# Minibinder variants against a heterokaryon incompatibility domain-containing protein from Pleosporineae

Target sequence: MKCYVYLSDVLTDSRDQLDPSFRSWEPAFRNSRWFTRGWTLQELLAPSSVEFFCSKGNRIGDKRSLAQEIHSITKIAIQALEGTPLSEFSVDERMSWAKIRQTKREEDRAYSLLGIFDIHMPLMYGKGASNALGRLQRKIERSLRLSSAGR

Starting binder: MSRRRVFRDPEGNSLIYEREAGIAVTVYYSPSDPISPMERMRRFVRRLVREGRIDADDVPPFILEELQ

The predicted pose of the binder on its target:
Amino acid sequence: MKCYVYLSDVLTDSRDQLDPSFRSWEPAFRNSRWFTRGWTLQELLAPSSVEFFCSKGNRIGDKRSLAQEIHSITKIAIQALEGTPLSEFSVDERMSWAKIRQTKREEDRAYSLLGIFDIHMPLMYGKGASNALGRLQRKIERSLRLSSAGR
Amino acid sequence: MSRRRVFRDPEGNSLIYEREAGIAVTVYYSPSDPISPMERMRRFVRRLVREGRIDADDVPPFILEELQ
Repeated sequence: MKCYVYLSDVLTDSRDQLDPSFRSWEPAFRNSRWFTRGWTLQELLAPSSVEFFCSKGNRIGDKRSLAQEIHSITKIAIQALEGTPLSEFSVDERMSWAKIRQTKREEDRAYSLLGIFDIHMPLMYGKGASNALGRLQRKIERSLRLSSAGR
Repeated sequence: MSRRRVFRDPEGNSLIYEREAGIAVTVYYSPSDPISPMERMRRFVRRLVREGRIDADDVPPFILEELQ
């Protein structure tokens, strides 16, 4: 599975083309709204390969080559960006990755994490983010208990 | 407020679009397939544009260019 990401708010400067060491794209990349949206967390972490492009279609880099920049923006562990299975990270750490994310509905903060934990649960709205996060937490804890019990 | 759109095909390829953030295109491929993942992505996006599901103006121009 391979993901291609085109960042509408990242432009290249002609100086970047003349001197590749001058990374004028980097401030825009670090401030890109892409990293603040709830839906982008799964698109960043689930694929084995994620490639980033500016709005004009020039390649900026990929999840591995930009891991330091992405870590600085999102606080996602470098090892997760480099392909370490997400199950090797604590539940609390994986939940923290959603803290800076914006969602249209507050409950979607929890629902954006379903693919990170491989959880299925009903999407219910109107009870608030704390309710949705609580339901997610209980599903995770049940999953861990069943796994440790060997079935 | 930007509106997220999601398009999927029967093979599980997906495009997620939000005007102010950008586009993410995910494709499935086999290493033995003669069609590259990039070309699969381009064909998928071009089909969505042709079908009127996304605006050509919202897509990076290089996706719409013909290959030589």

All structures and binding effects described here are computed, not measured.

## Mutant 1: E18D, V27K

Changing binder E to D at position 18 and V to K at position 27 gives a poorer predicted binder than the starting design. E18, in strand 2, forms a salt bridge with target R37 and a hydrogen bond to W39, which aspartate may be too short to keep. V27, in strand 3, pairs backbones with target K2, where another lysine could be repelled. The mutant has no reliable pose, so both explanations are tentative.

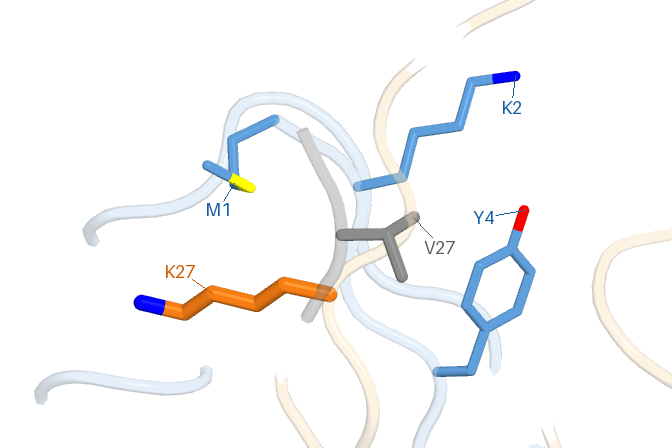
V27K near target M1, K2 and Y4, with the old side chain gray, the new one orange and target residues blue. Here and below, any dashes link polar atoms that lie close in one sampled model; the text goes by what most predictions agree on, which may be fewer bonds.

## Mutant 2: E20D, I23P, Y29A

With E to D at position 20, I to P at 23 and Y to A at 29, the binder underperforms in silico. In the starting design, loop residue E20 bonds to target S8 and R33, I23 pairs backbones with target Y6, and Y29 rests against target K2. All these contacts could be disturbed, but the mutant's placement is too uncertain to tell.

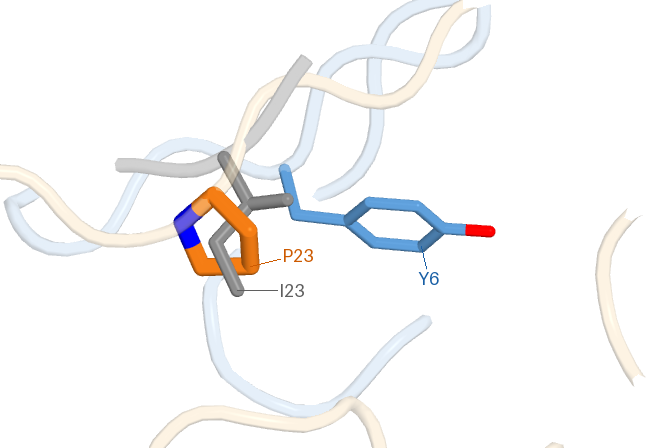
I23P beside target Y6, overlaid on the earlier pose.

## Mutant 3: E20I, V27P, Y29H

E to I at position 20, V to P at 27 and Y to H at 29 together come out behind in the prediction. No dependable pose emerges. Isoleucine cannot keep the salt bridge to target R33, and proline, lacking an amide hydrogen, plausibly disrupts strand pairing with target K2.

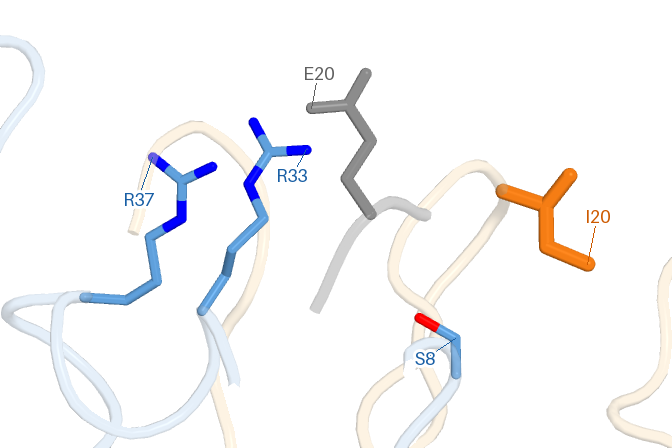
E20I with target S8, R33 and R37, overlaid on the earlier pose.

## Mutant 4: E20D, I23P

Combining E to D at position 20 with I to P at 23 leaves predicted binding about level, and the starting design remains the running best. The binder docks differently: D20 has no lasting contact, and P23 lies against target K2 and Y4 instead of pairing with Y6. Mutant 2 differs only by Y29A, so the tyrosine appears useful in this background.

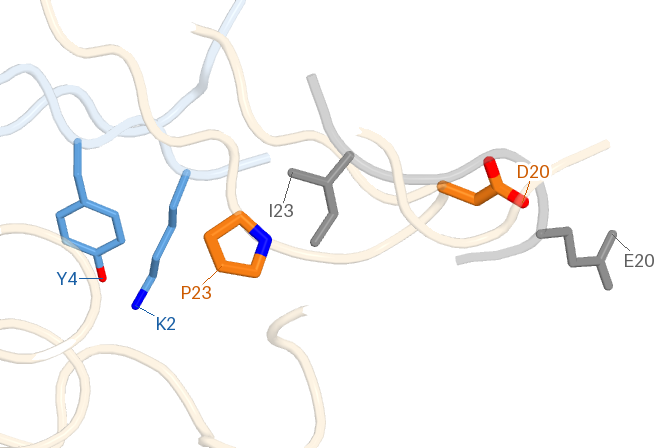
I23P and E20D with target K2 and Y4, the old binder overlaid on the new pose.

## Mutant 5: R3A, E20D

R to A at position 3 with E to D at 20 is expected to enhance affinity, and both changes enter the running best. R3 had no stable contact, whereas A3 grazes target K104, and binder M1 gains packing on target R37 and T103. D20 trades the old S8 bond and R33 salt bridge for a backbone hydrogen bond to target R33. Removing a positive charge may ease the approach to this basic patch, although neither change is tested alone.

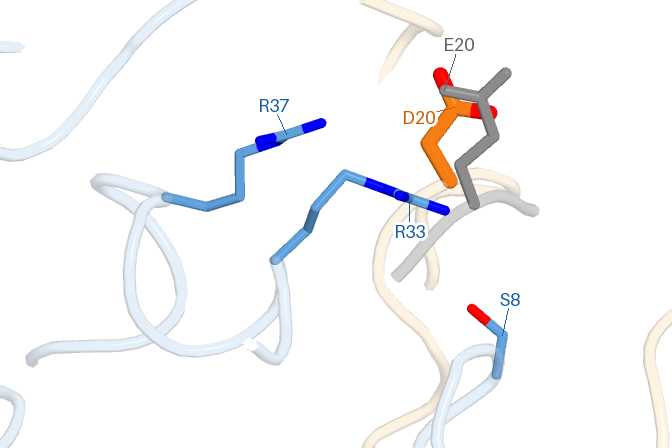
E20D with target S8, R33 and R37.

## Mutant 6: M1P, I23P, S30K

The binder falls far behind in the prediction with M to P at position 1, I to P at 23 and S to K at 30, and cannot be placed reliably. Proline may not replace the flexible methionine's reach across target R37, Q102, T103 and K104, and may upset position 23's pairing with target Y6. S30 had no steady contact to lose.

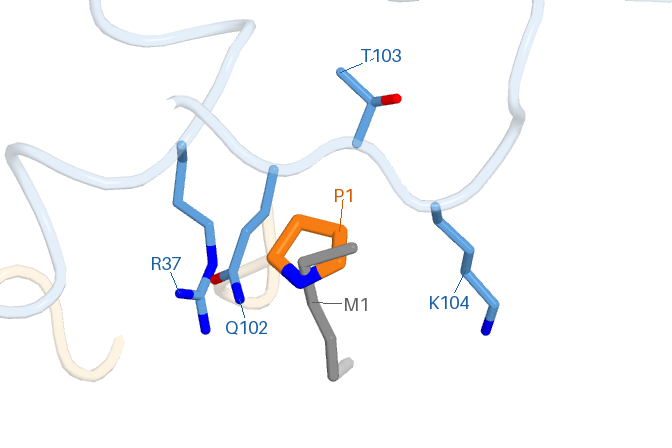
M1P with target R37, Q102, T103 and K104, overlaid on the earlier pose.

## Mutant 7: I23P, V27L

I to P at position 23 plus V to L at 27 yields a much poorer predicted binder with an unresolved pose. The original residues pair backbones with target Y6 and K2, so changing both may loosen the shared sheet at either end.

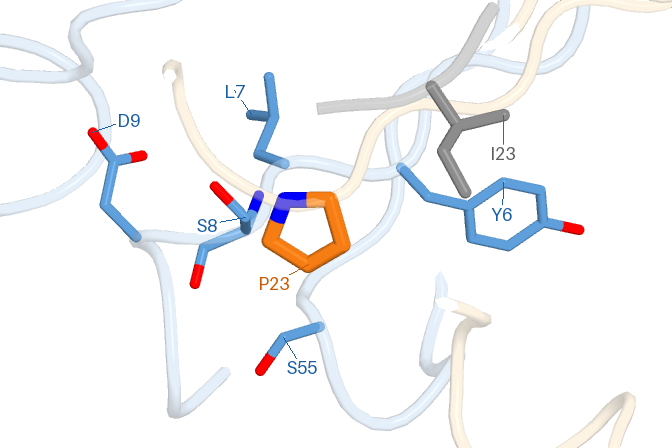
I23P near target Y6, L7 and S8, overlaid on the earlier pose.

## Mutant 8: D20E, I23Y, F62I

D to E at position 20, I to Y at 23 and F to I at 62 are expected to reduce affinity sharply. No credible pose is found. Tyrosine may crowd the loop that pairs with target Y6, while isoleucine removes the ring that covers target Y6 and G57. The return to glutamate cannot be judged separately.

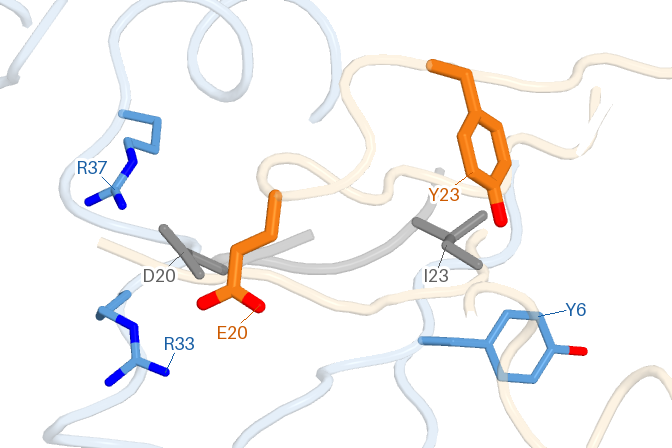
I23Y and D20E with target Y6, R33 and R37, overlaid on the earlier pose.

## Mutant 9: A3Y, V27K

A mutant with A to Y at position 3 and V to K at 27 underperforms badly in silico, without a settled pose. Tyrosine adds bulk near target K104. Lysine at 27 recurs from mutant 1, consistent with a positive charge being unwelcome beside target K2, though it is never tested alone.

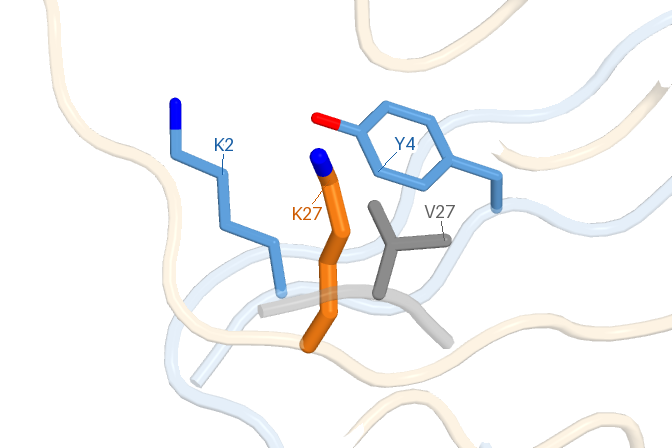
V27K beside target K2 and Y4.

## Mutant 10: A3P, E18D, P37A

A to P at position 3, E to D at 18 and P to A at 37 put the binder well behind in the prediction. Aspartate may again fall short of target R37 and W39, and alanine offers less surface than the helix 1 proline that meets target K2 and Y4. Without a trustworthy pose, the cause stays open.

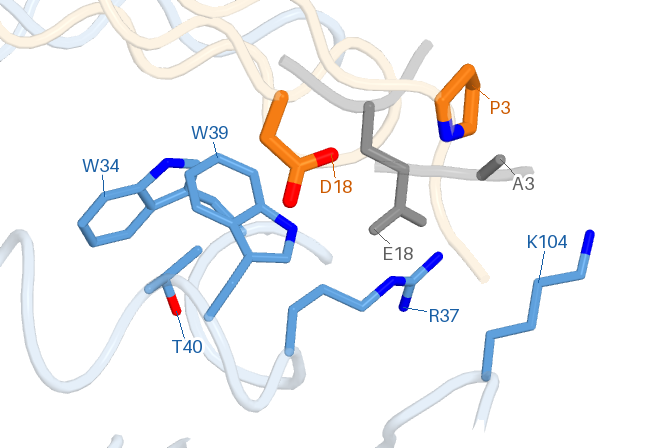
E18D and A3P near target R37, W39 and K104, overlaid on the earlier pose.

## Mutant 11: A21P, F62L

Replacing A with P at position 21 and F with L at 62 makes a poorer predicted binder. A21 had bonded through its backbone to target S8 and touched W34, while F62 covered target Y6 and G57. The mutant adopts another pose in which neither new residue holds a contact, suggesting that one or both loops help position the binder.

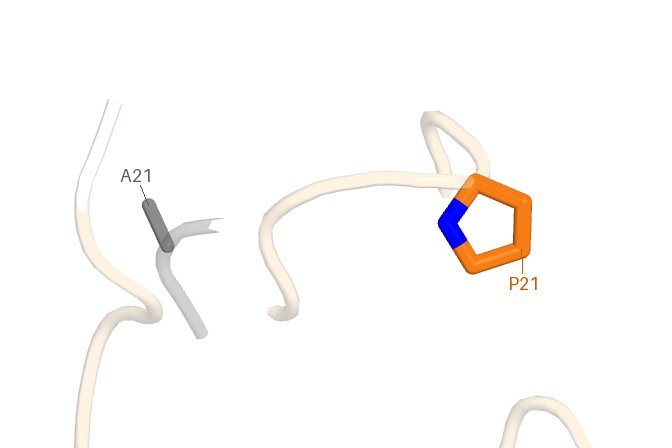
A21P, with the old binder overlaid on the new pose.

## Mutant 12: V27L, S30K, I63F

With V to L at position 27, S to K at 30 and I to F at 63, the binder outperforms in silico and becomes the running best. Strand 3 slides by two residues: L27 pairs with target Y4 rather than K2, V25 with Y6, and Y29 with K2. K30 brushes target M1, and F63 keeps the packing on target Y6.

Binder R4 leaves the like-charged target R105 for a salt bridge with E43, while binder I16 and E18 lose contacts with target W39. The gain may reflect this whole rearrangement rather than any one side chain.

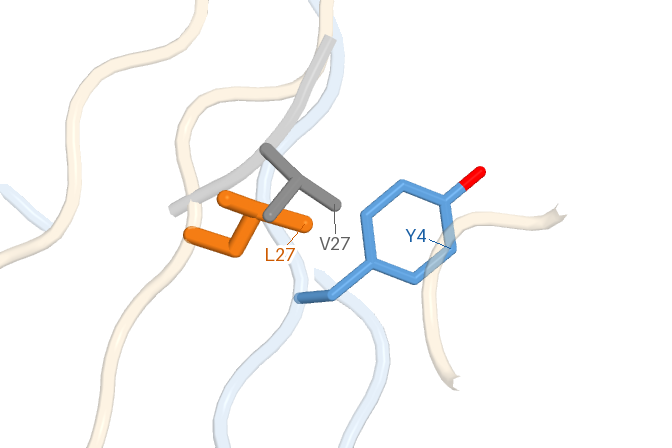
V27L beside target Y4, with the old binder overlaid on the new pose.

## Mutant 13: L27V, Y29A

L to V at position 27 with Y to A at 29 is expected to reduce affinity. V27 pairs with target K2 again, A29 loses the tyrosine's contacts with target K2 and Y4, and binder V25 no longer pairs with target Y6. This slippage suggests that leucine helps hold the newer strand alignment.

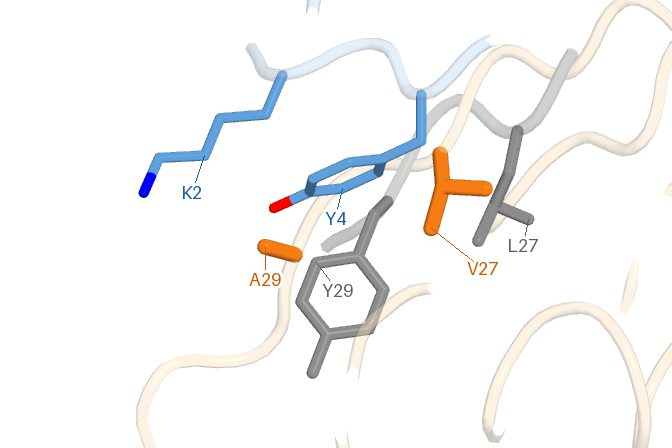
L27V and Y29A with target K2 and Y4.

## Mutant 14: I23P, F44W, D57A

I to P at position 23, F to W at 44 and D to A at 57 come out ahead in the prediction, and all are carried forward. Position 23 now faces target S8, and P23 adds a backbone-to-backbone hydrogen bond there. Proline may fit because this position no longer has to pair with target Y6.

Binder P31 gains packing on target K2 and M38 on Y6, while M41 leaves target Y4. Positions 44 and 57 have no steady target contact before or after, so contacts do not reveal their contribution.

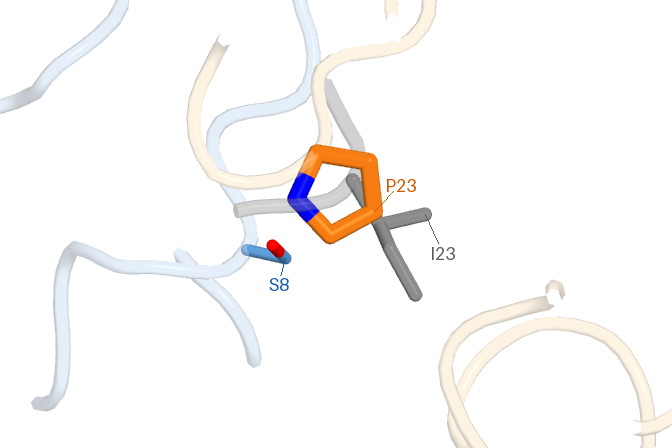
I23P beside target S8.

## Mutant 15: E18H, Y29A

Changing E to H at position 18 and Y to A at 29 produces a better predicted binder and a new running best. In the shifted pose, E18 sat near the like-charged target E43. H18 instead hydrogen-bonds to E43 and packs against it and T40, plausibly turning repulsion into attraction.

A29 gives up packing on target Y4 but retains backbone pairing with K2, so with L27 present the tyrosine seems dispensable. Binder T26 and Y28 gain contacts with target E43 and K2, respectively.

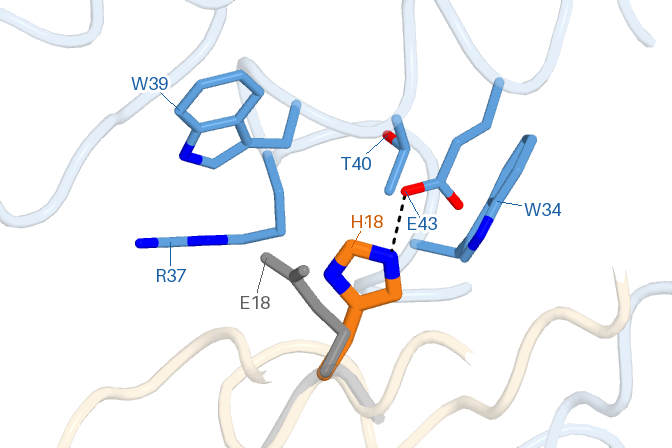
E18H among target W39, T40 and E43.

## Mutant 16: H18L, A21N

H to L at position 18 with A to N at 21 underperforms in silico. Leucine cannot make the histidine's hydrogen bond to target E43 and rests on R37 instead. N21 packs on target R33, where alanine only skimmed the surface, but binder D20, A24 and T26 lose contacts with target R33, W34 and E43, respectively. Either the lost polar bond or a disturbed loop could be responsible.

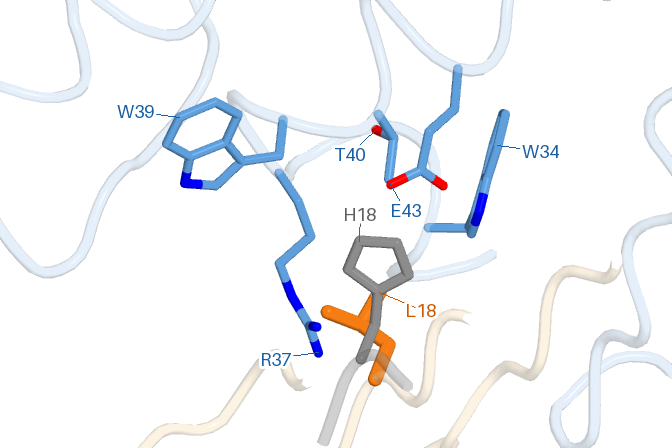
H18L among target R37, T40 and E43.

## Final design and target preferences

Mutant 15 is the best overall and a far better predicted binder than the start, with a confidently modelled interface. It carries R3A, E18H, E20D, I23P, V27L, Y29A, S30K, F44W, D57A and I63F.

Final binder: MSARRVFRDPEGNSLIYHRDAGPAVTLYAKPSDPISPMERMRRWVRRLVREGRIDAADVPPFFLEELQ

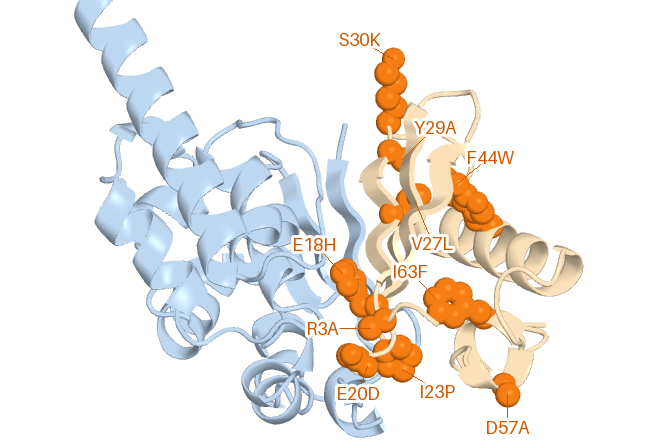
The final complex, with the target pale blue, the binder pale orange and changed side chains as orange spheres.

The predictions favor a binder that extends the target's sheet, with binder V25, L27 and A29 pairing with target Y6, Y4 and K2, and P23 bonding to S8. Leucine suits position 27, whereas mutants with lysine or proline there fall behind. Proline at 23 accompanies a gain only after the strand has shifted.

Around the sheet, the models favor hydrophobic cover for target Y6 from binder M38, M41, P60, F62 and F63, and both mutants that remove the ring at 62 lose ground. Target E43 is best met by positive or hydrogen-bonding side chains, here R4, H18 and T26, with acidic or purely hydrophobic residues at 18 less favored in this pose. The basic target R33 and R37 suit an acidic loop residue such as D20.